Recognition of Arabidopsis ATG101 by a helical minibinder

The binder covered a mixed surface on Autophagy-related protein 101 (ATG101) from Arabidopsis thaliana: a helix face bearing hydrophobic and polar side chains, a neighbouring helix running out into a loop, and an adjoining pair of strands.

Target sequence: MNCEVCQLKELEVESFEIREVLRCILHTIVFHRALGLIRPKDIDLELFEITYVQCGEIEVEKKIDEKIEQFINWIEKHPNKKSQICLSFYEVKSKQPSWFTKIERLYWEQWYINLNVLQPTKPPVGKSHHSKLVMDPGEASEERSSRRTLLEQSLQEVLFQIIKFVNEKKDHVPPINDGVIYYPFEITIPSSSDSAFGMDMFKRILHSGHPSMLG

Starting binder, 65 residues: MTTKEQIKELVKIRIEYKDVPNIVFQINRVISLLKMFGNSGKGQEMIEEQMEELEDLIEEYEEEQ

Structure prediction before any mutation:
């Protein structure tokens, strides 16, 4: 089984940026591996001068948003952790002895989104939660604008990485069955402790990696 | 030709080929790239490559008429 894996450039994000960044990345991956008669939906990000396109399928939107919220909840409980979210494309195979069916997911492409979630910048001493009092609005605005510009550039590099990978890596992609609009995919949070699936992903990484990488 | 003008032309072509799914999808892909990278030099080569793939798809379709 040949499974192609893409490790995307690490992004340094604050908690409030996670939702938009992940929506942008995950929908871009699904869209550029989609085929057929889709109704593309343009999304303008609020924090960045970036437009991305999604498949416009409500089930895709729901699946992605559900996993993003699970990831955000996990991050809130585990601050200052480098974190991954994984999108895996698979195909369903039935292994059939004549009297029962076993269904397996055979993964053929996996995307690792690597985030370094920054703690909120602590305000100057004694100002962390003062009534309506904040730092000089001009200085805070310029600092956030500068960091947002750098993150915007990094996000564009990640988007470029996605599209380049999709365009260059095609030999492993399974044939499309008639009537399929997009390949089946699942989204996992490998660092989450609450999933047997997370252990399965770890085992698969070990099997696809060389034993010398453990040394 | 500006990014907005390129998108307008692609929208016109998308209407012409509205019943040909692979052409429509490739047009949507090029439009996505233009919106994402169109004003930077970083993505221009990629956009040109995807435009060439679109032209190839259209040629293949027209030959199969």
């Amino acid at each position: 089984m040949n499974c192609e894996v893409c490790q995307l450039k690490e992004l340094e994000v604050e908690s409030f940026e996670i939702r938009e960044v992940l929506r942008c990345i995950l929908h871009t991956i699904v869209f550029h591996r989609a085929l057929g008669l889709i109704r593309p939906k343009d999304i303008d990000l609020e924090l960045f001068e970036i437009t991305y396109v999604q498949c416009g399928e409500i089930e895709v939107e729901k699946k992605i948003d559900e996993k993003i919220e699970q990831f955000i909840n996990w991050i809130e409980k585990h601050p200052n952790k480098k974190s991954q979210i994984c999108l895996s494309f698979y195909e369903v195979k039935s292994k059939q002895p004549s009297w029962f069916t076993k269904i397996e997911r055979l993964y053929w492409e996996q995307w690792y989104i690597n985030l370094n979630v920054l703690q909120p910048t602590k305000p100057p001493v004694g100002k962390s939660h003062h009534s309506k009092l904040v730092m000089d609005p001009g200085e805070a605005s310029e600092e956030r604008s500068s960091r947002r510009t750098l993150l915007e550039q990094s996000l564009q590099e990640v988007l470029f990485q996605i599209i380049k990978f999709v365009n260059e890596k095609k030999d492993h992609v399974p044939p499309i069955n008639d009537g399929v609009i997009y390949y089946p995919f699942e989204i996992t949070i490998p660092s989450s402790s609450d999933s047997a699936f997370g252990m399965d992903m770890f085992k698969r990484i070990l099997h696809s990696g060389h034993p010398s990488m453990l040394g | 030709m500006t990014t907005k003008e390129q998108i307008k032309e692609l929208v016109k072509i998308r209407i012409e080929y509205k019943d040909v799914p692979n052409i429509v999808f490739q047009i949507n892909r090029v439009i996505s790239l233009l919106k994402m990278f169109g004003n930077s030099g970083k993505g221009q080569e990629m956009i040109e490559e995807q435009m060439e793939e679109l032209e190839d798809l259209i040629e293949e379709y027209e030959e199969e008429q």

The binder's second helix initially made most of the contacts, reaching from the target's A34–I38 loop, past strand residues D42, T51 and V53, to the target's hydrophobic patch of L159, F160 and I163. Every structure and every effect on binding described here was computed, not measured. Each mutant was made from the best design so far and compared with it.

1. L33W/Q50S changed binder L33, which rested on target I163, and binder Q50, which grazed target N167. In the prediction, the pair appeared to compromise binding, and it was dropped. No reliable pose emerged. Tryptophan may have been too bulky beside I163, but its effect could not be separated from the serine's.

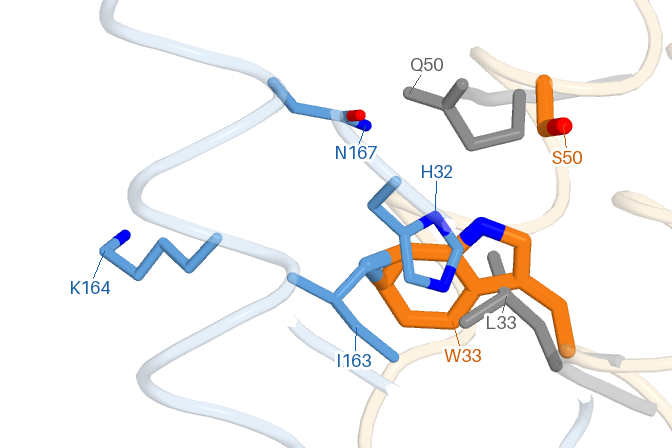
L33W/Q50S near target H32, I163 and N167, with old side chains in gray, new ones in orange and target residues in blue. Each close-up shows one of several predicted models, with close polar atoms joined by dashes; the text goes by what most predictions agree on, which may be fewer bonds.

2. F25Y/N28R altered binder F25, which lay against target H32, A34, L35 and I38, and binder N28, which touched target P40. Introducing these changes probably decreased the predicted affinity, so the starting design stayed. The binder could not be placed with confidence, leaving no contacts to explain the result.

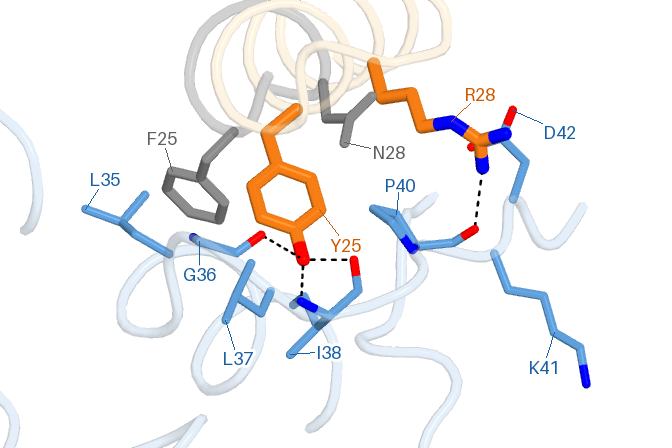
F25Y/N28R beside target L35, I38 and P40.

3. F25L/K35Y replaced the same phenylalanine along with binder K35, which touched target T51 and formed a salt bridge with target D42. Under these changes, predicted binding was far better, and both were carried forward. In a shifted pose, L25 met target R33 and L35, while Y35 covered target D42, T51 and V53. Binder R14 gained hydrogen bonds to the target loop's backbone. A ring spread across the strands and a smaller residue by the loop plausibly seated the helix better, though neither change was tested alone.

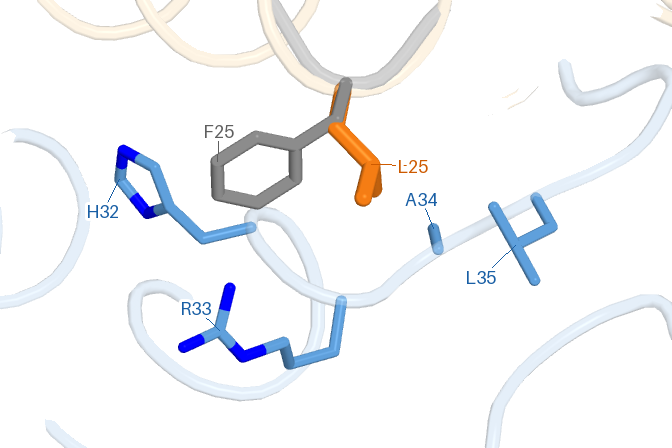
F25L near target R33 and L35, with the old binder laid onto the new pose.

4. R29T/Y35L removed that tyrosine from the strands and shortened binder R29, which hydrogen-bonded to target N167 and the V166 backbone, close to the target's positive R33 and K170. The computed verdict was a probable loss, and the mutant was set aside. L35 kept the tyrosine's partners, but T29 only brushed the target. The lost hydrogen bonds may have outweighed any relief from charge repulsion.

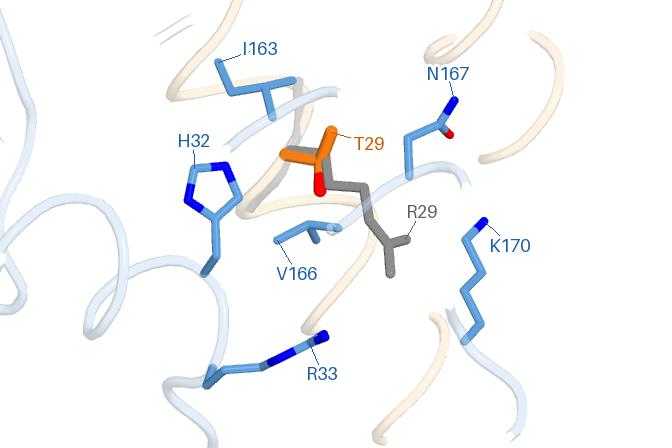
R29T among target R33, V166, N167 and K170.

5. M36L/M46E exchanged two binder methionines: M36, against target T28, Y52 and L159, and M46, against target F160. So changed, the binder was expected to bind more strongly, and it became the best design so far. L36 settled on target L159 and I163, E46 hydrogen-bonded to target N167, and binder R29 gave up its own bond to N167. Either leucine's compact fit on the hydrophobic patch or the new polar contact could have supplied the gain.

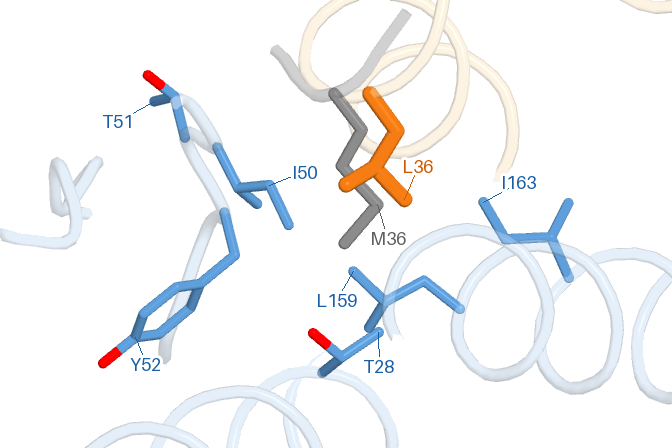
M36L among target T28, Y52, L159 and I163.

6. R14M/N28W/R29S/Y35F replaced three binder residues that hydrogen-bonded to the target backbone: R14 at A34, L35 and I38, N28 at F31 and A34, and R29 at V166. It also removed the hydroxyl from Y35 on the strands. Modeling suggested that the binder lost affinity, and the changes were discarded. The pose moved, with W28 lying on target F31, P40 and V53, M14 making no lasting contact and S29 very little. Since F35 kept its strand contacts, the missing backbone bonds seemed the likelier cause.

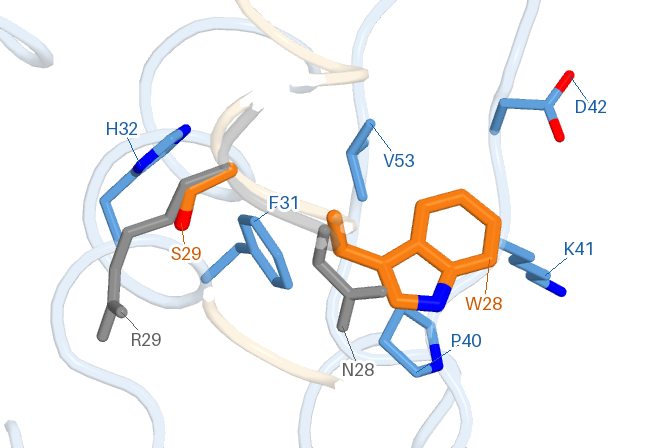
N28W/R29S near target F31, H32, P40 and V53, with the old binder laid onto the new pose.

7. N28A/F37L removed the binder amide that bonded to target F31 and A34, and the binder ring that touched target F160. The pair appeared roughly neutral in the prediction and was not adopted. A28 nestled against target F31 and H32, and L37 still reached F160. Added contacts with F160 from binder L33 and L36 may have offset the lost hydrogen bonds.

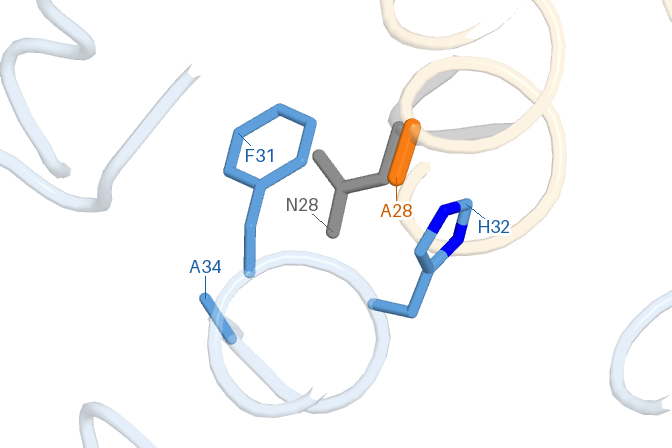
N28A beside target F31, H32 and A34.

8. K18P/R29K/Y35K/F37L changed binder K18, on target G36; R29, on target V166, N167 and K170; Y35, on the strands; and F37, on target F160. Introducing the set greatly decreased the predicted affinity, and it was rejected. In a displaced pose, K35 restored the salt bridge to target D42 but missed V53, while K29 was left near the like charge of target K170 without arginine's contacts. Losing the tyrosine may have mattered, although the simultaneous changes obscured the cause.

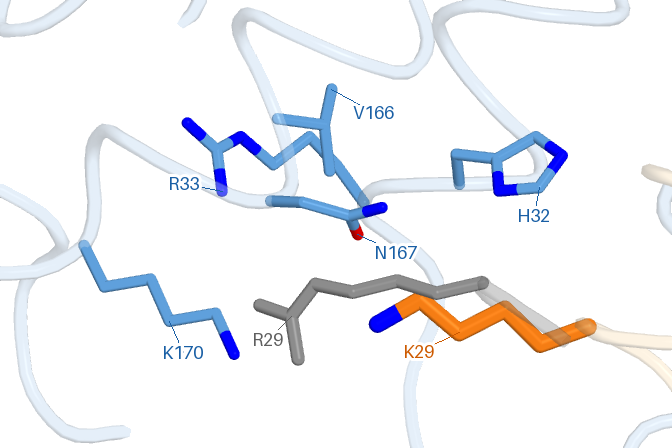
R29K near target R33, V166 and K170.

9. N28A/R29K altered the neighbouring binder residues that held the target backbone at F31 and A34, and at V166. Under this pair, modelled binding was far worse, and neither change was kept. There was no dependable pose to inspect. Because N28A had been tolerated alongside F37L, disturbing both anchors at once was a possible explanation.

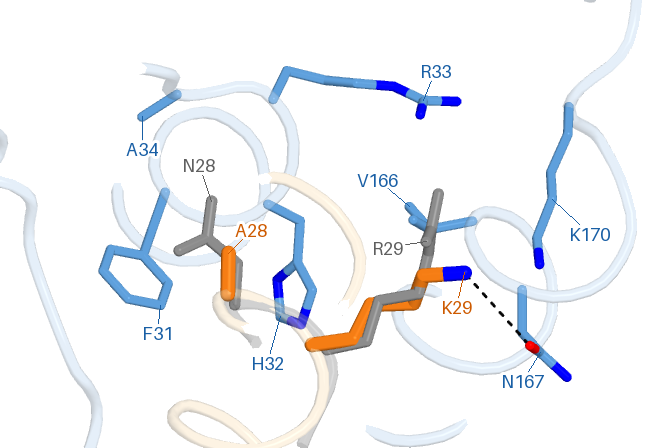
N28A/R29K with target F31, A34, V166 and N167.

10. N28F/R29N/S32I/Q50N replaced those same two backbone partners, together with binder S32, on target I163, and binder Q50, on target N167. The computed verdict was a large loss, and the best design so far stood. Again the binder's placement was uncertain. Larger side chains at positions 28 and 32 might have crowded the centre of the interface while removing polar groups.

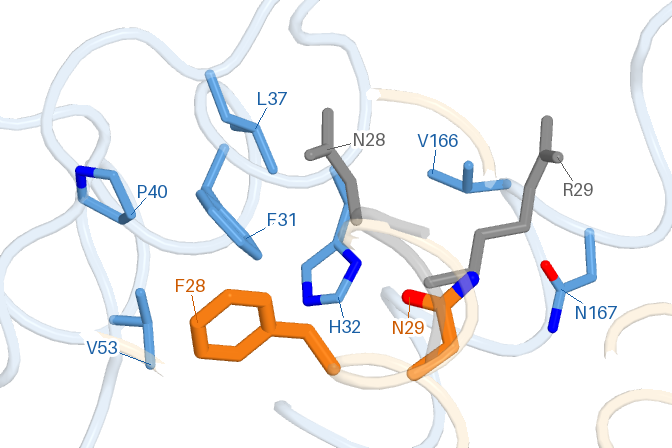
N28F/R29N near target F31, P40, V166 and N167.

11. I13T/R29K/F37L/S40T changed binder I13 and S40, neither in steady contact with the target, plus R29, on target V166, N167 and K170, and F37, on target F160. With these changes the binder was expected to bind far more strongly, and all were carried forward. K29 hydrogen-bonded to target N167 and T40 reached target Q156, while T13 and L37 had no stable contact. Binder Y35 gained a hydrogen bond to target D42, L36 reached target F160, and N39 met target I50. The benefit seemed to come from a closer fit along this end of the helix. R29K had also appeared in two large predicted losses, so it could not be credited alone.

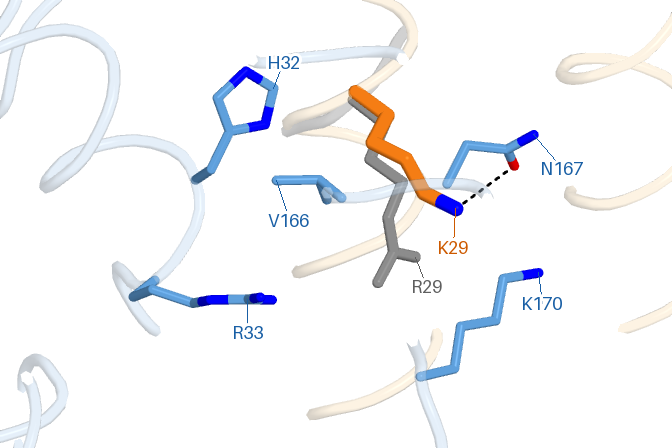
R29K beside target V166, N167 and K170.

12. L33I/E49K altered binder L33, on target I163, and reversed the charge of binder E49, which had no steady target partner. Modeling suggested that the binder lost affinity, and the pair was dropped. I33 touched target H32 and I163, and K49 skimmed target N167. The pose shifted, however, and binder R14 lost its bonds to the target loop. Isoleucine's branching near the backbone, or the charge reversal, may have disturbed the seating.

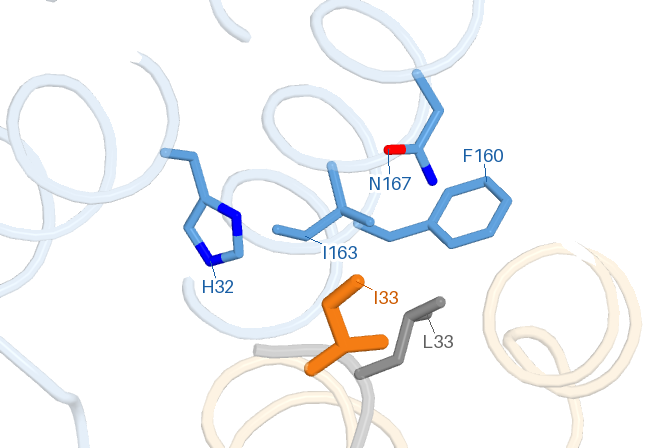
L33I among target H32, F160 and I163.

13. N39K/E49K repeated that reversal and replaced binder N39, which touched target I50 and Q156 and hydrogen-bonded to the target T51 backbone. In the prediction, these changes appeared to compromise binding severely, and they were not kept. K39 formed a salt bridge and a backbone hydrogen bond with the target's own E49, while binder K49 found no partner. The binder moved and R14 again released the loop, suggesting that the new ion pair was a poor exchange for the earlier bonds.

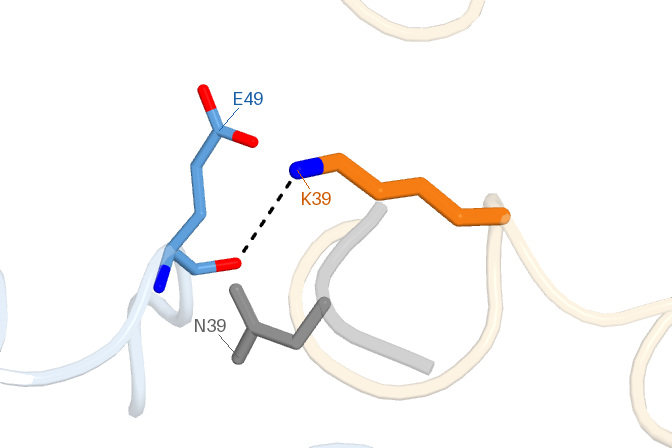
N39K and target E49, with the old binder laid onto the new pose.

14. R14D/N28I/K29Y/N39E replaced the binder's hydrogen-bonding partners for the target loop, F31 and A34, N167, and T51, respectively. Introducing them sharply decreased the computed affinity, and the mutant was discarded. No trustworthy pose was obtained. Aspartate, isoleucine and glutamate side chains ordinarily cannot donate hydrogen bonds to backbone carbonyls, which offered a plausible reason.

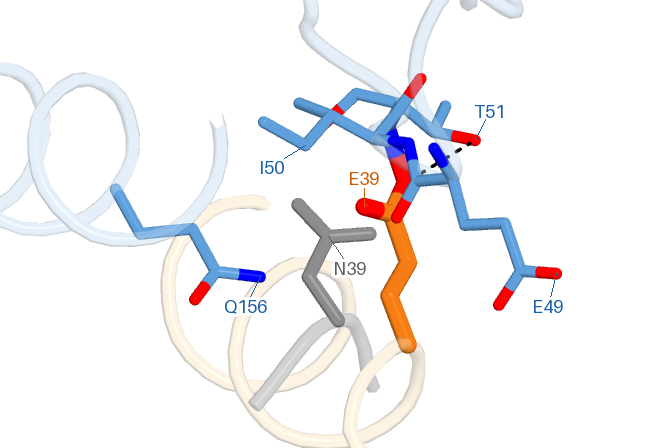
N39E near target E49, I50, T51 and Q156.

15. N28S/L33I shortened binder N28, bonded to the backbone of target F31 and A34, and reshaped binder L33, on target I163. Under these changes, predicted binding was far worse, and they were rejected. I33 still touched I163 and S28 still touched F31, but the asparagine's hydrogen bonds were gone. Binder R14 also traded its bonds to target L35 and I38 for bonding to G36. Serine was perhaps too short to sustain this network, although L33I had featured in an earlier loss too.

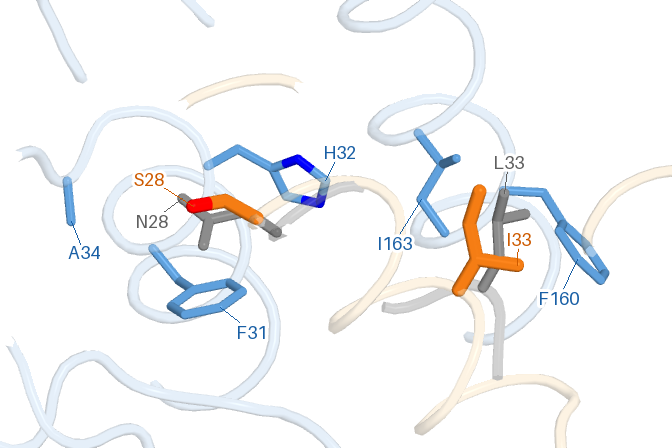
N28S/L33I with target F31, A34 and I163.

16. K18T/N28Y changed binder K18, on target G36, and the same backbone-bonded asparagine. The computed verdict was a loss, and the pair was left behind. T18 only grazed target L37, while Y28 lay on target F31, P40 and V53, as tryptophan had. The pose shifted and binder R14 lost its loop bonds, possibly because the helix moved to accommodate the ring.

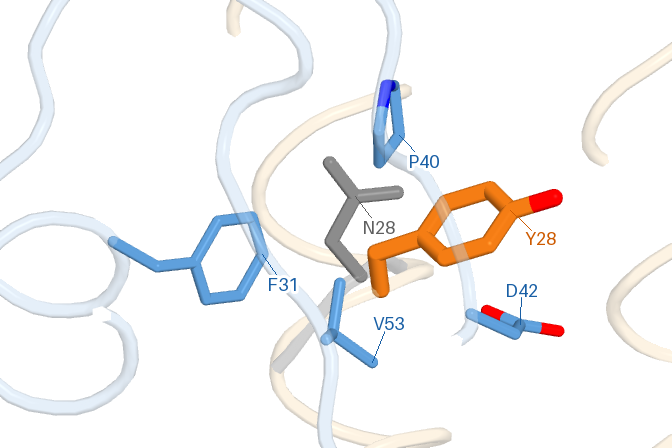
N28Y near target F31, P40 and V53, with the old binder laid onto the new pose.

The best design overall was mutant 11, which carried I13T/F25L/R29K/K35Y/M36L/F37L/S40T/M46E relative to the start. It was predicted to bind far better than the starting design, through a confidently modelled interface.

Final sequence: MTTKEQIKELVKTRIEYKDVPNIVLQINKVISLLYLLGNTGKGQEEIEEQMEELEDLIEEYEEEQ

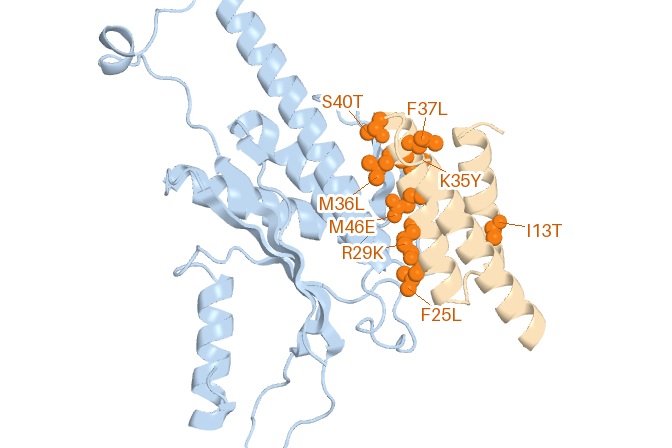
The final complex, with the target in pale blue, the binder in pale orange and side chains that differ from the start as orange spheres.

The predictions favored a helix combining moderate-sized hydrophobic side chains with hydrogen bonds to the target backbone. Binder leucines at 33 and 36 covered the target's L159, F160 and I163 patch, and another at 25 lay by target R33 and L35. Tyrosine at 35 offered both a ring for the target's strands and a hydrogen bond for D42. Binder R14, N28 and N39 held the target backbone at the loop, at F31 and A34, and at T51. A long hydrogen-bond donor at 29 reached target N167, with lysine succeeding in only one combination, and threonine at 40 met target Q156.

The predictions disfavored mutants with bulky residues at binder position 28, tryptophan or isoleucine at 33, short side chains at 29, a charge at 39 or lysine at 49, as well as poses that pulled R14 off the target loop. Because every mutant carried several changes, these preferences were inferred from combinations and were not established for any single residue.